# Changing an antibody Fv against a MerR family transcriptional regulator

The target, a MerR family transcriptional regulator: MKQENYISIKTFCECYGIGESFVYSMYEYEILQIAYEQDEGKLHVEDLPLLEKMVRLHKELDINPEGIQAIHHLLGQVESLQEEVASLKKKLDTLK

The starting Fv, numbered sequentially along each chain: VH: QVQLQQSGPRLVRPSQTLSLTCAISGDSVSKPLVAWSWIRQSPSRGLEWLGRTYYLPEWMNYYAVSVKSRITVNPDTSRNQFTLQLNSVTPEDTALYYCARSLRERNRRRTFEYWGQGTLVTVSS VL: QSALTQPASVSGSPGQSITISCTGTSSLLVNPDSVSWYQQHPDKAPKVLLYDVSKRPSGVSSRFSGSKSGNTASLTISGLQAEDQADYHCSSLLIGQGIVFGGGTKLTVL

Predicted structure:
């Protein structure tokens, strides 16, 4: 993958004041992916908005990593329902 | 060719510690993003994942809730192996124990591609 | 009760297709996108057949296929052969708990 699209886990954690173990938990729960390059774990910059949200849930609402995993799963279900609603609206429009 | 060779005692007395070793050939225990797990199988409970370790510039350990107070999984990079310690065993810990390595693909640590030969451990007096 | 339910046994004749189900007991706690399937012959370690519902590792026959619907994953074996007689296990991620296995299904080839 292109190197300029990555940030080290250490740098992210320093910037957001969070332990690296939190990021590893998000990886363990398959919320994000980690690339391993140059003897270092790295995050794709496209995943940063999601990871920033997870950090806020943890730090501001005191939600543990297991709860964040459940929230992530539920958000996926909501997205699926929203897609189904959009599809049904499209189908309804074709009946006009 | 990744191969996992298990060793350890087959009989353990109640209240003692069950210790098993899984020697790795054709791969490195410190290979990043690859998980090394212990799984057991019994007639009454079927297959049970017990825990794993993996390297992600530091060692990460995750254990099943049912055993987390009693289990340790340790890597040994100098011998290229990993071990299971299960403390305070009871006859309910009698099972066929397997070590396993995860799939090589990312985000697949919950899927076990290579398995050891199995070690039947009996816990009785 | 296991978090994943499989039928205890299934049977089929050579050349037929059979399907083995794996159903989560709670849609909130079981991630159906993470289902794996294993084949286990007597006195042997399990062998992975499928991961992420339908993906086959290198070296696994295309006779093994997988699908999901709602909270149920399915393993389908087409062109059933005598050597397919074995135990079959599903596994998945149980949110907050780690990896869990179904109770297993014994396949008999008639």
């Amino acid at each position: 993958m292109k190197q300029e699209n990555y940030i080290s886990i250490k740098t992210f954690c320093e910037c957001y004041g969070i332990g690296e173990s939190f990021v590893y938990s998000m990886y363990e729960y398959e919320i994000l992916q980690i690339a391993y390059e140059q003897d270092e774990g790295k995050l794709h910059v496209e995943d940063l908005p999601l990871l920033e949200k997870m950090v806020r849930l943890h730090k501001e609402l005191d939600i543990n990593p297991e709860g964040i995993q459940a929230i992530h799963h539920l958000l996926g279900q909501v997205e699926s329902l929203q897609e189904e609603v959009a599809s049904l609206k499209k189908k309804l429009d074709t009946l006009k | 060719q990744v191969q996992l060779q298990q060793s350890g005692p087959r009989l353990v007395r109640p209240s003692q510690t069950l210790s098993l070793t899984c020697a790795i050939s054709g791969d490195s225990v410190s290979k990043p993003l690859v998980a090394w797990s212990w799984i057991r199988q019994s007639p009454s409970r079927g297959l049970e994942w017990l825990g794993r370790t993996y390297y992600l510039p530091e060692w990460m350990n995750y254990y099943a809730v049912s055993v987390k107070s009693r289990i340790t999984v340790n890597p040994d990079t100098s011998r290229n192996q990993f071990t299971l310690q299960l403390n305070s065993v009871t006859p309910e810990d009698t099972a066929l124990y397997y070590c396993a390595r995860s799939l090589r693909e990312r985000n697949r640590r919950r899927t076990f591609e290579y398995w050891g030969q199995g070690t039947l451990v009996t816990v009785s007096s | 009760q296991s978090a994943l339910t499989q039928p205890a046994s299934v049977s089929g004749s050579p050349g037929q297709s059979i399907t083995i189900s794996c159903t989560g007991t709670s849609s909130l706690l079981v991630n159906p996108d993470s289902v794996s399937w294993y084949q286990q012959h007597p006195d042997k370690a399990p062998k992975v057949l499928l991961y992420d519902v339908s993906k086959r590792p290198s070296g696994v026959s295309s006779r093994f296929s997988g699908s999901k619907s709602g909270n149920t994953a399915s393993l389908t074996i087409s062109g059933l052969q005598a050597e397919d007689q074995a135990d079959y296990h599903c596994s998945s991620l149980l949110i907050g708990q780690g990896i869990v296995f179904g109770g297993g299904t014994k396949l008999t080839v008639l």

Every structure and effect here is predicted by a model, and no binding was measured.

Step 1. Q: VH Leu33 rests against target Tyr27 and Tyr36, and VH Met60 against target Tyr24. What follows from changing Leu33 to Gly and Met60 to Phe? A: The predicted effect is negative, so the starting design remains the parent sequence. The model cannot place this variant reliably. Glycine may leave a gap beside the two rings, though the rigid phenylalanine could also be responsible.

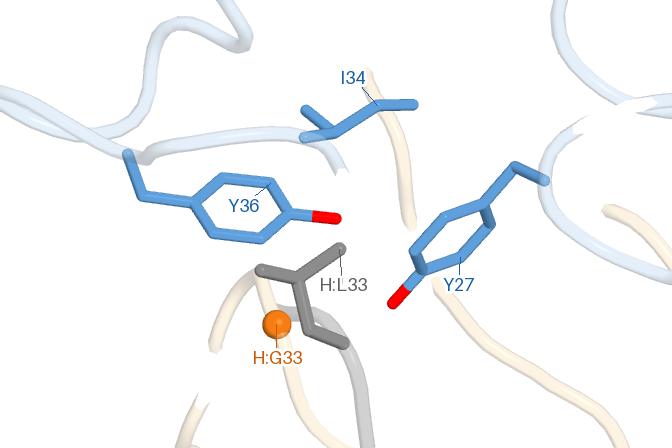
VH Leu33 to Gly near target Tyr27 and Tyr36, with the old side chain gray, the new one orange and target residues blue. In every panel, a dashed line is a polar contact in that particular model; only those that persist from model to model count as bonds in the text.

Step 2. Q: VH Arg110 forms a salt bridge with target Glu30. How does Arg110 to Tyr fare? A: The predicted effect is about neutral, and the change is not kept. Tyrosine hydrogen-bonds to the backbone of target Glu28, and the VL Leu29 backbone to target His73. These gains may offset losing the salt bridge and some contact with target Tyr27.

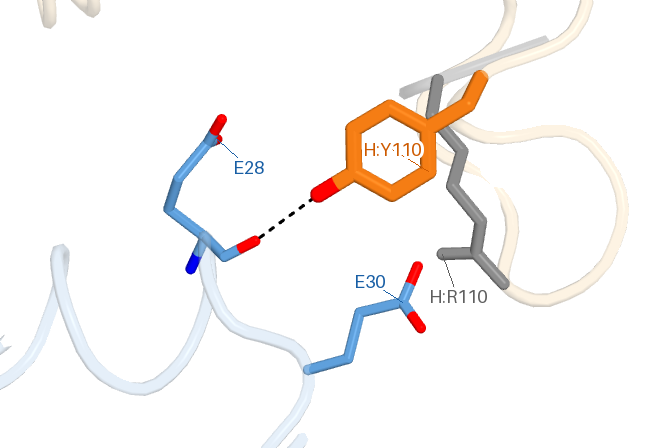
VH Arg110 to Tyr, with target Glu28 and Glu30.

Step 3. Q: VH Pro32 touches target Tyr36, while VH Glu58 lies near the like charge of target Glu20. What about Pro32 to Ser with Glu58 to Tyr? A: The pair has a negative predicted effect. No dependable structure emerges to explain it, so any benefit from removing the charge stays hidden.

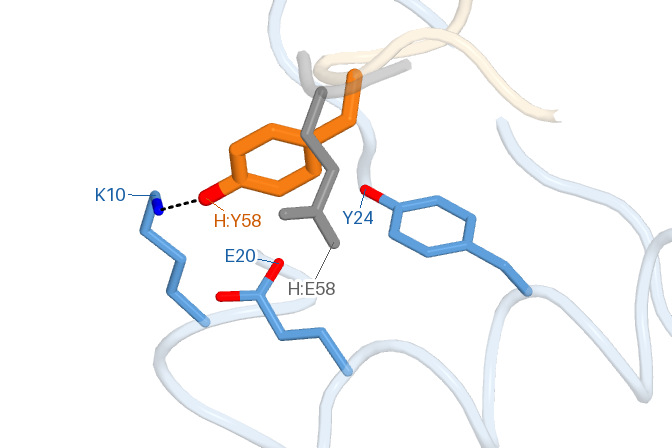
VH Glu58 to Tyr, with target Lys10, Glu20 and Tyr24.

Step 4. Q: VH Leu33 meets target Tyr27 and Tyr36, and VH Arg106 grazes target Gln33. What if we change Leu33 to Phe and Arg106 to Thr? A: The predicted effect is roughly neutral, and the parent sequence stands. Phenylalanine keeps both tyrosines and adds target Ile34 and Ala35, while threonine meets target Tyr27. More contact need not mean a better design.

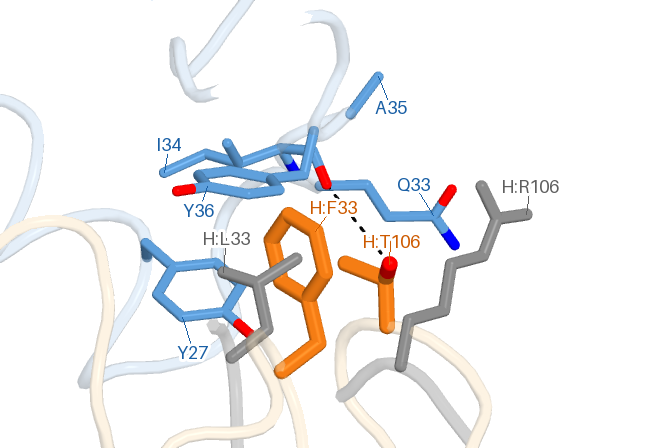
VH Leu33 to Phe and Arg106 to Thr, with target Tyr27 and Gln33 through Tyr36.

Step 5. Q: In CDR-H2, VH Tyr54 lies against target Tyr27 and hydrogen-bonds to target Glu28, while VH Pro57 skims target Tyr24, Tyr36 and Gly41. What do Tyr54 to Ala and Pro57 to Asn do? A: The predicted effect is strongly positive, and both changes enter the parent sequence. Ala54 makes no lasting contact, but Asn57 hydrogen-bonds to target Tyr24 and the Gly41 backbone. VH Arg52 gains a bond to the backbone of target Glu28, and VH Leu56 trades target Tyr24 for Gly41. Less bulk and a new amide may let the loop settle differently, though neither change is tested alone.

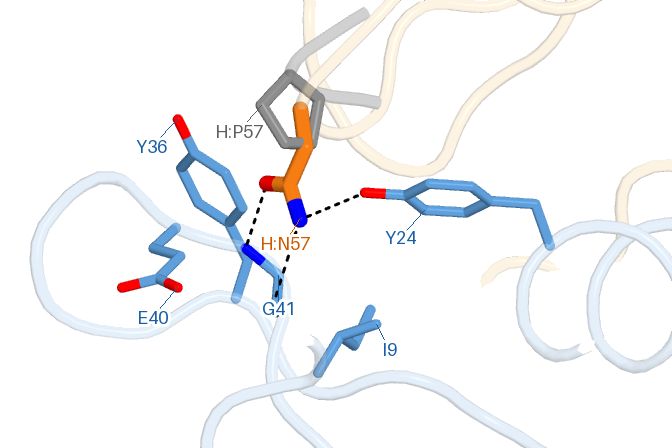
VH Pro57 to Asn, with target Tyr24, Tyr36 and Gly41.

Step 6. Q: VH Leu56 now sits among target Tyr27, Ile34, Tyr36 and Gly41. What comes of Leu56 to Tyr? A: Its predicted effect is negative. Tyrosine contacts target Tyr24, Tyr27 and Glu28 instead, and VH Asn57 loses its bond to target Gly41. The ring is probably too large for leucine's niche and disturbs its neighbour.

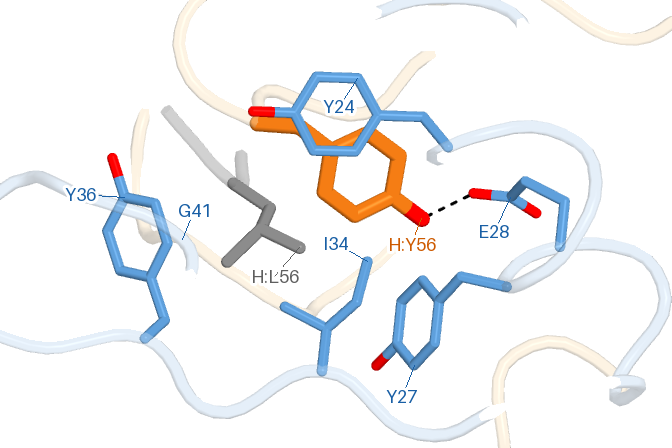
VH Leu56 to Tyr, with target Tyr24, Tyr27, Glu28 and Gly41.

Step 7. Q: VH Asn57 bonds to target Tyr24 and Gly41, and the VL Gly96 backbone to target Gln69. How do Asn57 to Tyr and Gly96 to Ser turn out? A: Together they have a strongly negative predicted effect, and the placement becomes uncertain. Tyrosine probably cannot reproduce the compact amide's bonds, and serine may restrict the CDR-L3 backbone.

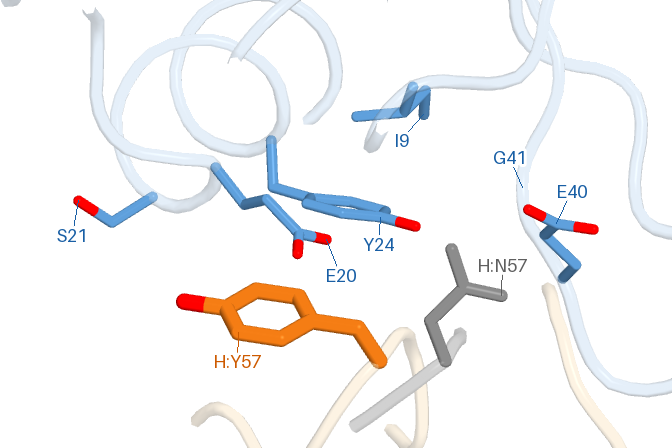
VH Asn57 to Tyr, with target Tyr24, Glu40 and Gly41.

Step 8. Q: VH Arg109, in CDR-H3, lies along target Tyr27 and Glu30, bonds to the Tyr27 backbone and pairs with target Glu28. What does Arg109 to Val do? A: The predicted effect is negative. Valine still touches Tyr27, and its backbone bonds to Glu30, but the salt bridge and the bond to Tyr27 disappear. This acidic patch seems to suit a long hydrogen-bond donor.

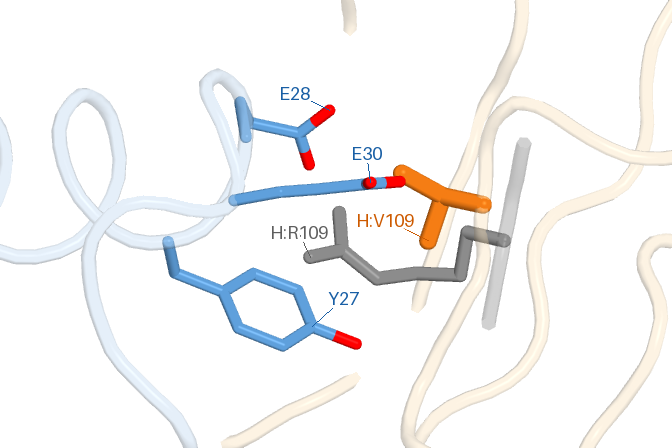
VH Arg109 to Val, with target Tyr27, Glu28 and Glu30.

Step 9. Q: VH Glu58 leans on target Tyr24. What happens when Glu58 to Lys reverses its charge? A: The predicted effect is positive, and Lys58 joins the parent sequence. Lysine leans on the same ring, so the contacts do not explain the gain. A positive charge may better suit this acidic surface, where target Glu20 lay near Glu58 at the start.

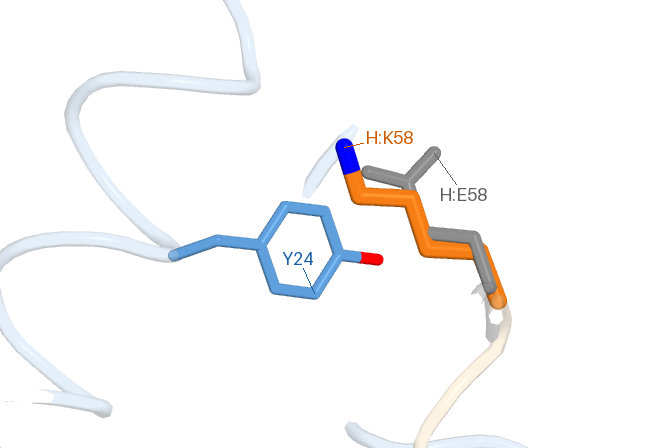
VH Glu58 to Lys, with target Tyr24.

Step 10. Q: The VH Arg106 backbone bonds to target Gln33, and VL Ile95 covers Gln69 and Ala70 on a target helix. What about Arg106 to His with Ile95 to Arg? A: A large negative effect is predicted, with no trustworthy arrangement of the complex. A long, charged side chain may fit poorly against Ala70, but histidine's share is unknown.

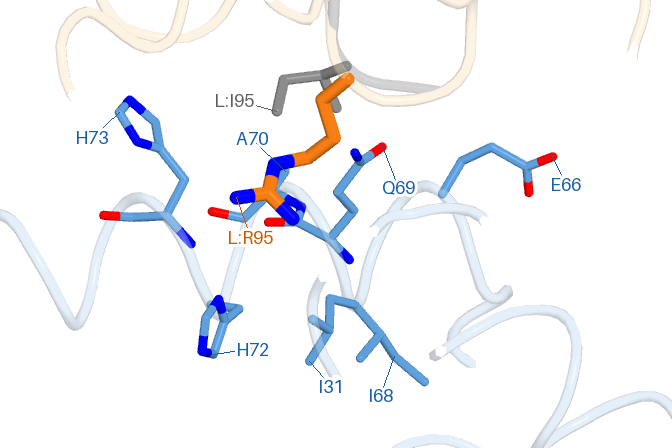
VL Ile95 to Arg, laid onto the parent's pose, with target Gln69, Ala70 and His73.

Step 11. Q: VH Leu33 spans target Tyr27 and Tyr36, while VL Pro32 just brushes target His73. What follows from Leu33 to Ile and Pro32 to Ser? A: Here the predicted effect is negative. Isoleucine keeps only Tyr36, perhaps because it branches closer to the backbone. Serine still brushes His73, but neighbouring VL Asn31 loses its hydrogen bond to that residue. Either loss could matter.

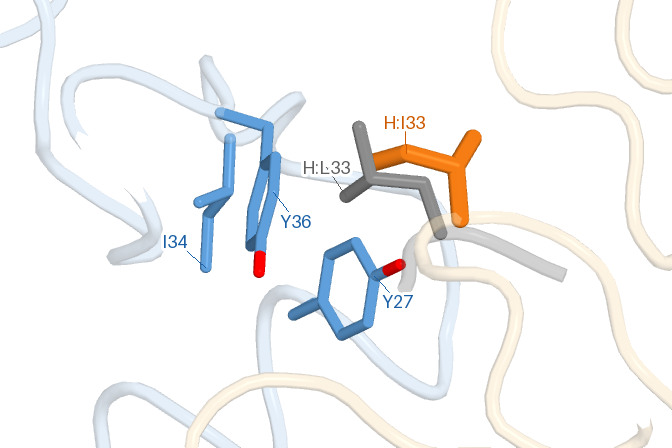
VH Leu33 to Ile, with target Tyr27, Ile34 and Tyr36.

Step 12. Q: VH Leu33 touches target Tyr27 and Tyr36, and VH Arg109 now bonds to target Tyr27 and Glu30. How do Leu33 to Asn and Arg109 to Ala fare? A: Their predicted effect is strongly negative, and the model finds no convincing fit. Removing two supports for Tyr27 at once is a plausible cause.

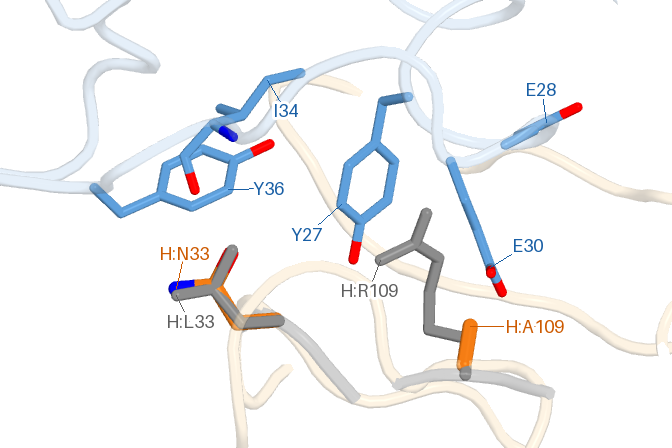
VH Arg109 to Ala and Leu33 to Asn, with target Tyr27, Glu30 and Tyr36.

Step 13. Q: VH Asn57 links target Tyr24 and Gly41, and the VL Ser27 backbone bonds to target His73. What if we change Asn57 to Thr and Ser27 to Ala? A: The predicted effect is negative by a wide margin. Threonine keeps only the Tyr24 bond, VH Leu56 also leaves Gly41, and Ala27 only grazes target His73 and Gln77. Threonine may be too short to bridge both partners, although the VL loss could contribute.

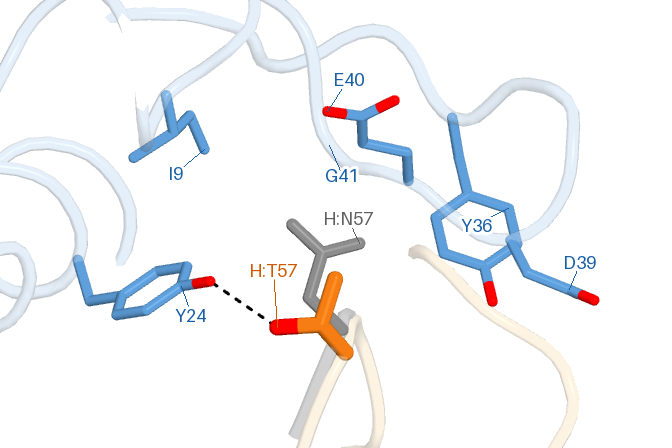
VH Asn57 to Thr, with target Tyr24, Tyr36 and Gly41.

Step 14. Q: VH Pro32 sits against target Tyr36, and VH Arg108 hardly reaches target Glu30 and Gln33. What do Pro32 to Ile and Arg108 to His bring? A: They bring a strongly negative predicted effect and a complex too uncertain to read. Proline may help shape CDR-H1, which would also fit step 3, but it is never changed alone.

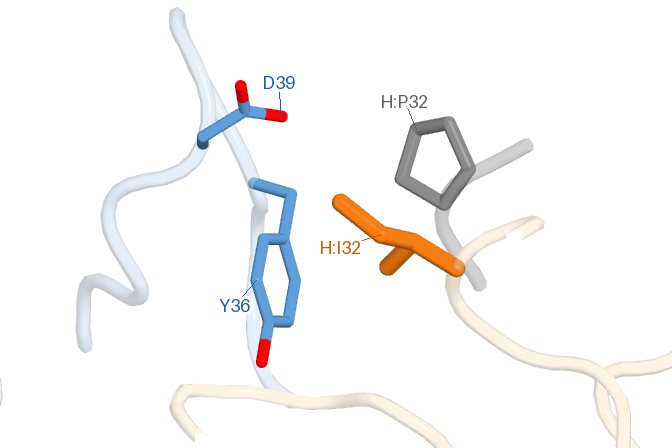
VH Pro32 to Ile, with target Tyr36 and Asp39.

Step 15. Q: VH Leu56 nestles among target Tyr27, Ile34, Tyr36 and Gly41, and VH Arg109 bonds to target Tyr27 and Glu30. What happens with Leu56 to Met and Arg109 to Lys? A: The predicted effect is large and negative, leaving no reliable contacts to inspect. Both changes preserve chemical class, so shape or hydrogen-bond geometry probably matters at one position or both.

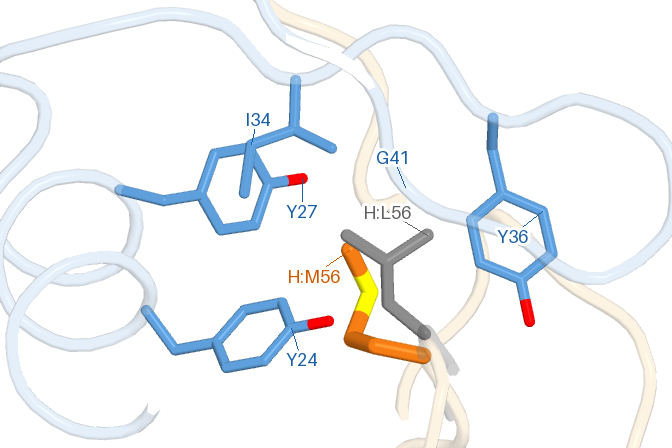
VH Leu56 to Met, with target Tyr27, Ile34, Tyr36 and Gly41.

Step 16. Q: VH Arg106 bonds through its backbone to target Gln33, and VH Arg110 holds target Glu30 by a salt bridge and a backbone bond. What of Arg106 to Ser with Arg110 to Met? A: This pair's predicted effect is negative. Serine has no persistent contact, methionine touches Glu30 without either bond, and VL Asn31 loses its bond to target His73. Giving up two positive charges near an acidic patch may be the cost.

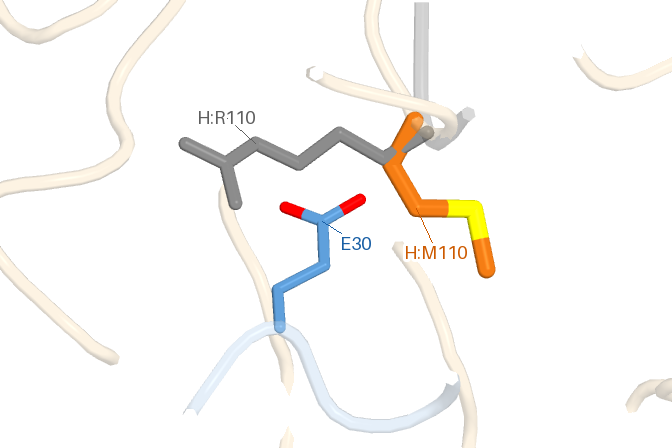
VH Arg110 to Met, with target Glu30.

Step 17. Q: VH Leu56 touches target Tyr27, Ile34, Tyr36 and Gly41, while VH Arg108 skirts target Glu30 and Gln33. How do Leu56 to Ile and Arg108 to Ser compare? A: The predicted effect is negative. Isoleucine keeps leucine's partners, while serine makes no stable contact. VH Arg109 and Arg110 lose their backbone bonds to Glu30, and VH Leu33 leaves Tyr27. A shift in CDR-H3 may be involved, though either change could cause it.

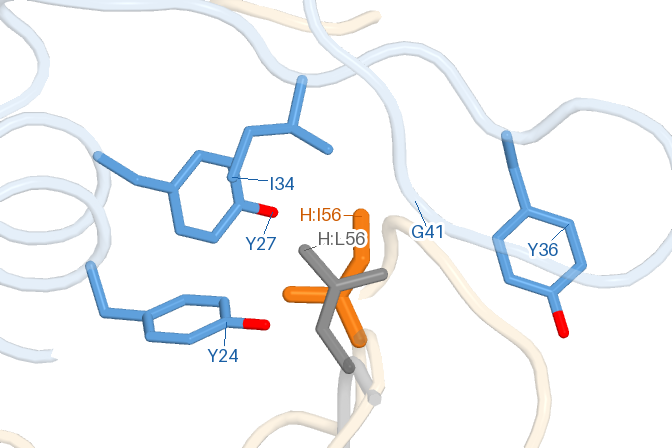
VH Leu56 to Ile, with target Tyr27, Ile34, Tyr36 and Gly41.

Step 18. Q: With VH Leu56 in that same niche and VH Arg110 paired with target Glu30, what do Leu56 to Tyr and Arg110 to Lys do? A: A strongly negative effect is predicted. Tyrosine again turns toward target Tyr24 and Glu28, and VH Asn57 again loses target Gly41. Lysine keeps the salt bridge but not the backbone bond. The disturbance of step 6 seems to recur, but the parent sequence differs, so the larger drop cannot be assigned to lysine.

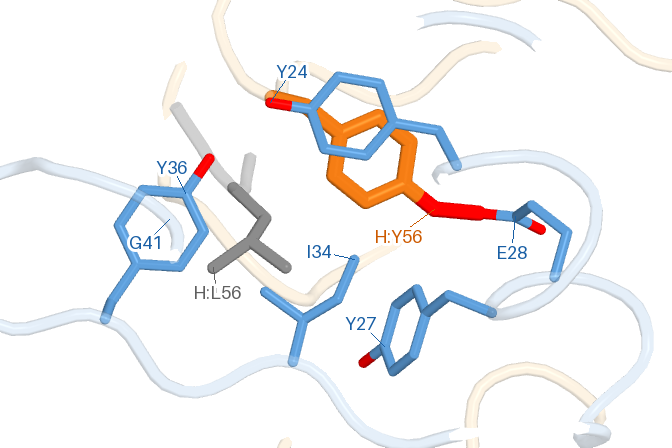
VH Leu56 to Tyr, with target Tyr24, Tyr27, Glu28 and Tyr36.

The best design, predicted to be far better than the start, carries VH Tyr54 to Ala, Pro57 to Asn and Glu58 to Lys: VH: QVQLQQSGPRLVRPSQTLSLTCAISGDSVSKPLVAWSWIRQSPSRGLEWLGRTAYLNKWMNYYAVSVKSRITVNPDTSRNQFTLQLNSVTPEDTALYYCARSLRERNRRRTFEYWGQGTLVTVSS VL: QSALTQPASVSGSPGQSITISCTGTSSLLVNPDSVSWYQQHPDKAPKVLLYDVSKRPSGVSSRFSGSKSGNTASLTISGLQAEDQADYHCSSLLIGQGIVFGGGTKLTVL

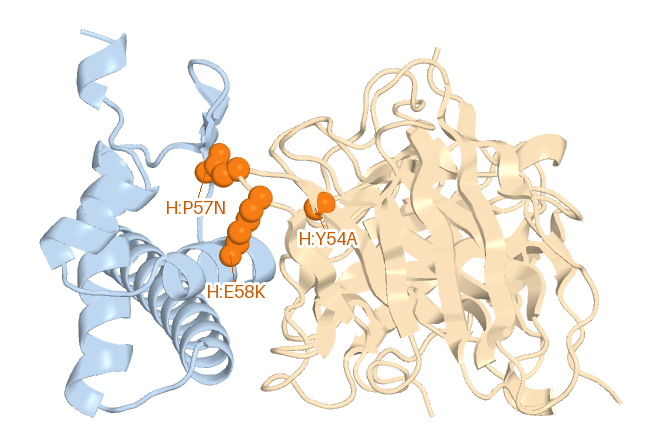
The final complex, with the target pale blue, the binder pale orange and the changed side chains as orange spheres.

What, then, does this target want? In an interface modelled with moderate confidence, the predictions favor nonpolar side chains of the proper shape against target Tyr27 and Tyr36, supplied by VH Leu33 and Leu56, with VH Pro32 beside Tyr36. They favor a small VH Ala54 together with VH Asn57, whose amide appears to bridge target Tyr24 and Gly41. They also favor lysine over glutamate at VH 58, the only gain traced to a single change.

At target Glu28 and Glu30, the favored design keeps long, positive hydrogen-bond donors in VH Arg52, Arg109 and Arg110, although Arg52 is never varied and tyrosine at VH 110 is tolerated in the starting design. VL Ser27, Leu28, Asn31, Ile95 and Gly96 meet the target helix from Gln69 to Leu74 through hydrogen bonds and nonpolar contact.

The predictions most directly disfavor tyrosine at VH 56 and valine at VH 109. Paired changes also suggest avoiding a tiny or polar residue at VH 33, a charge at VL 95, and replacement of VH Pro32 or Asn57. Even swaps within a chemical class can carry a predicted cost.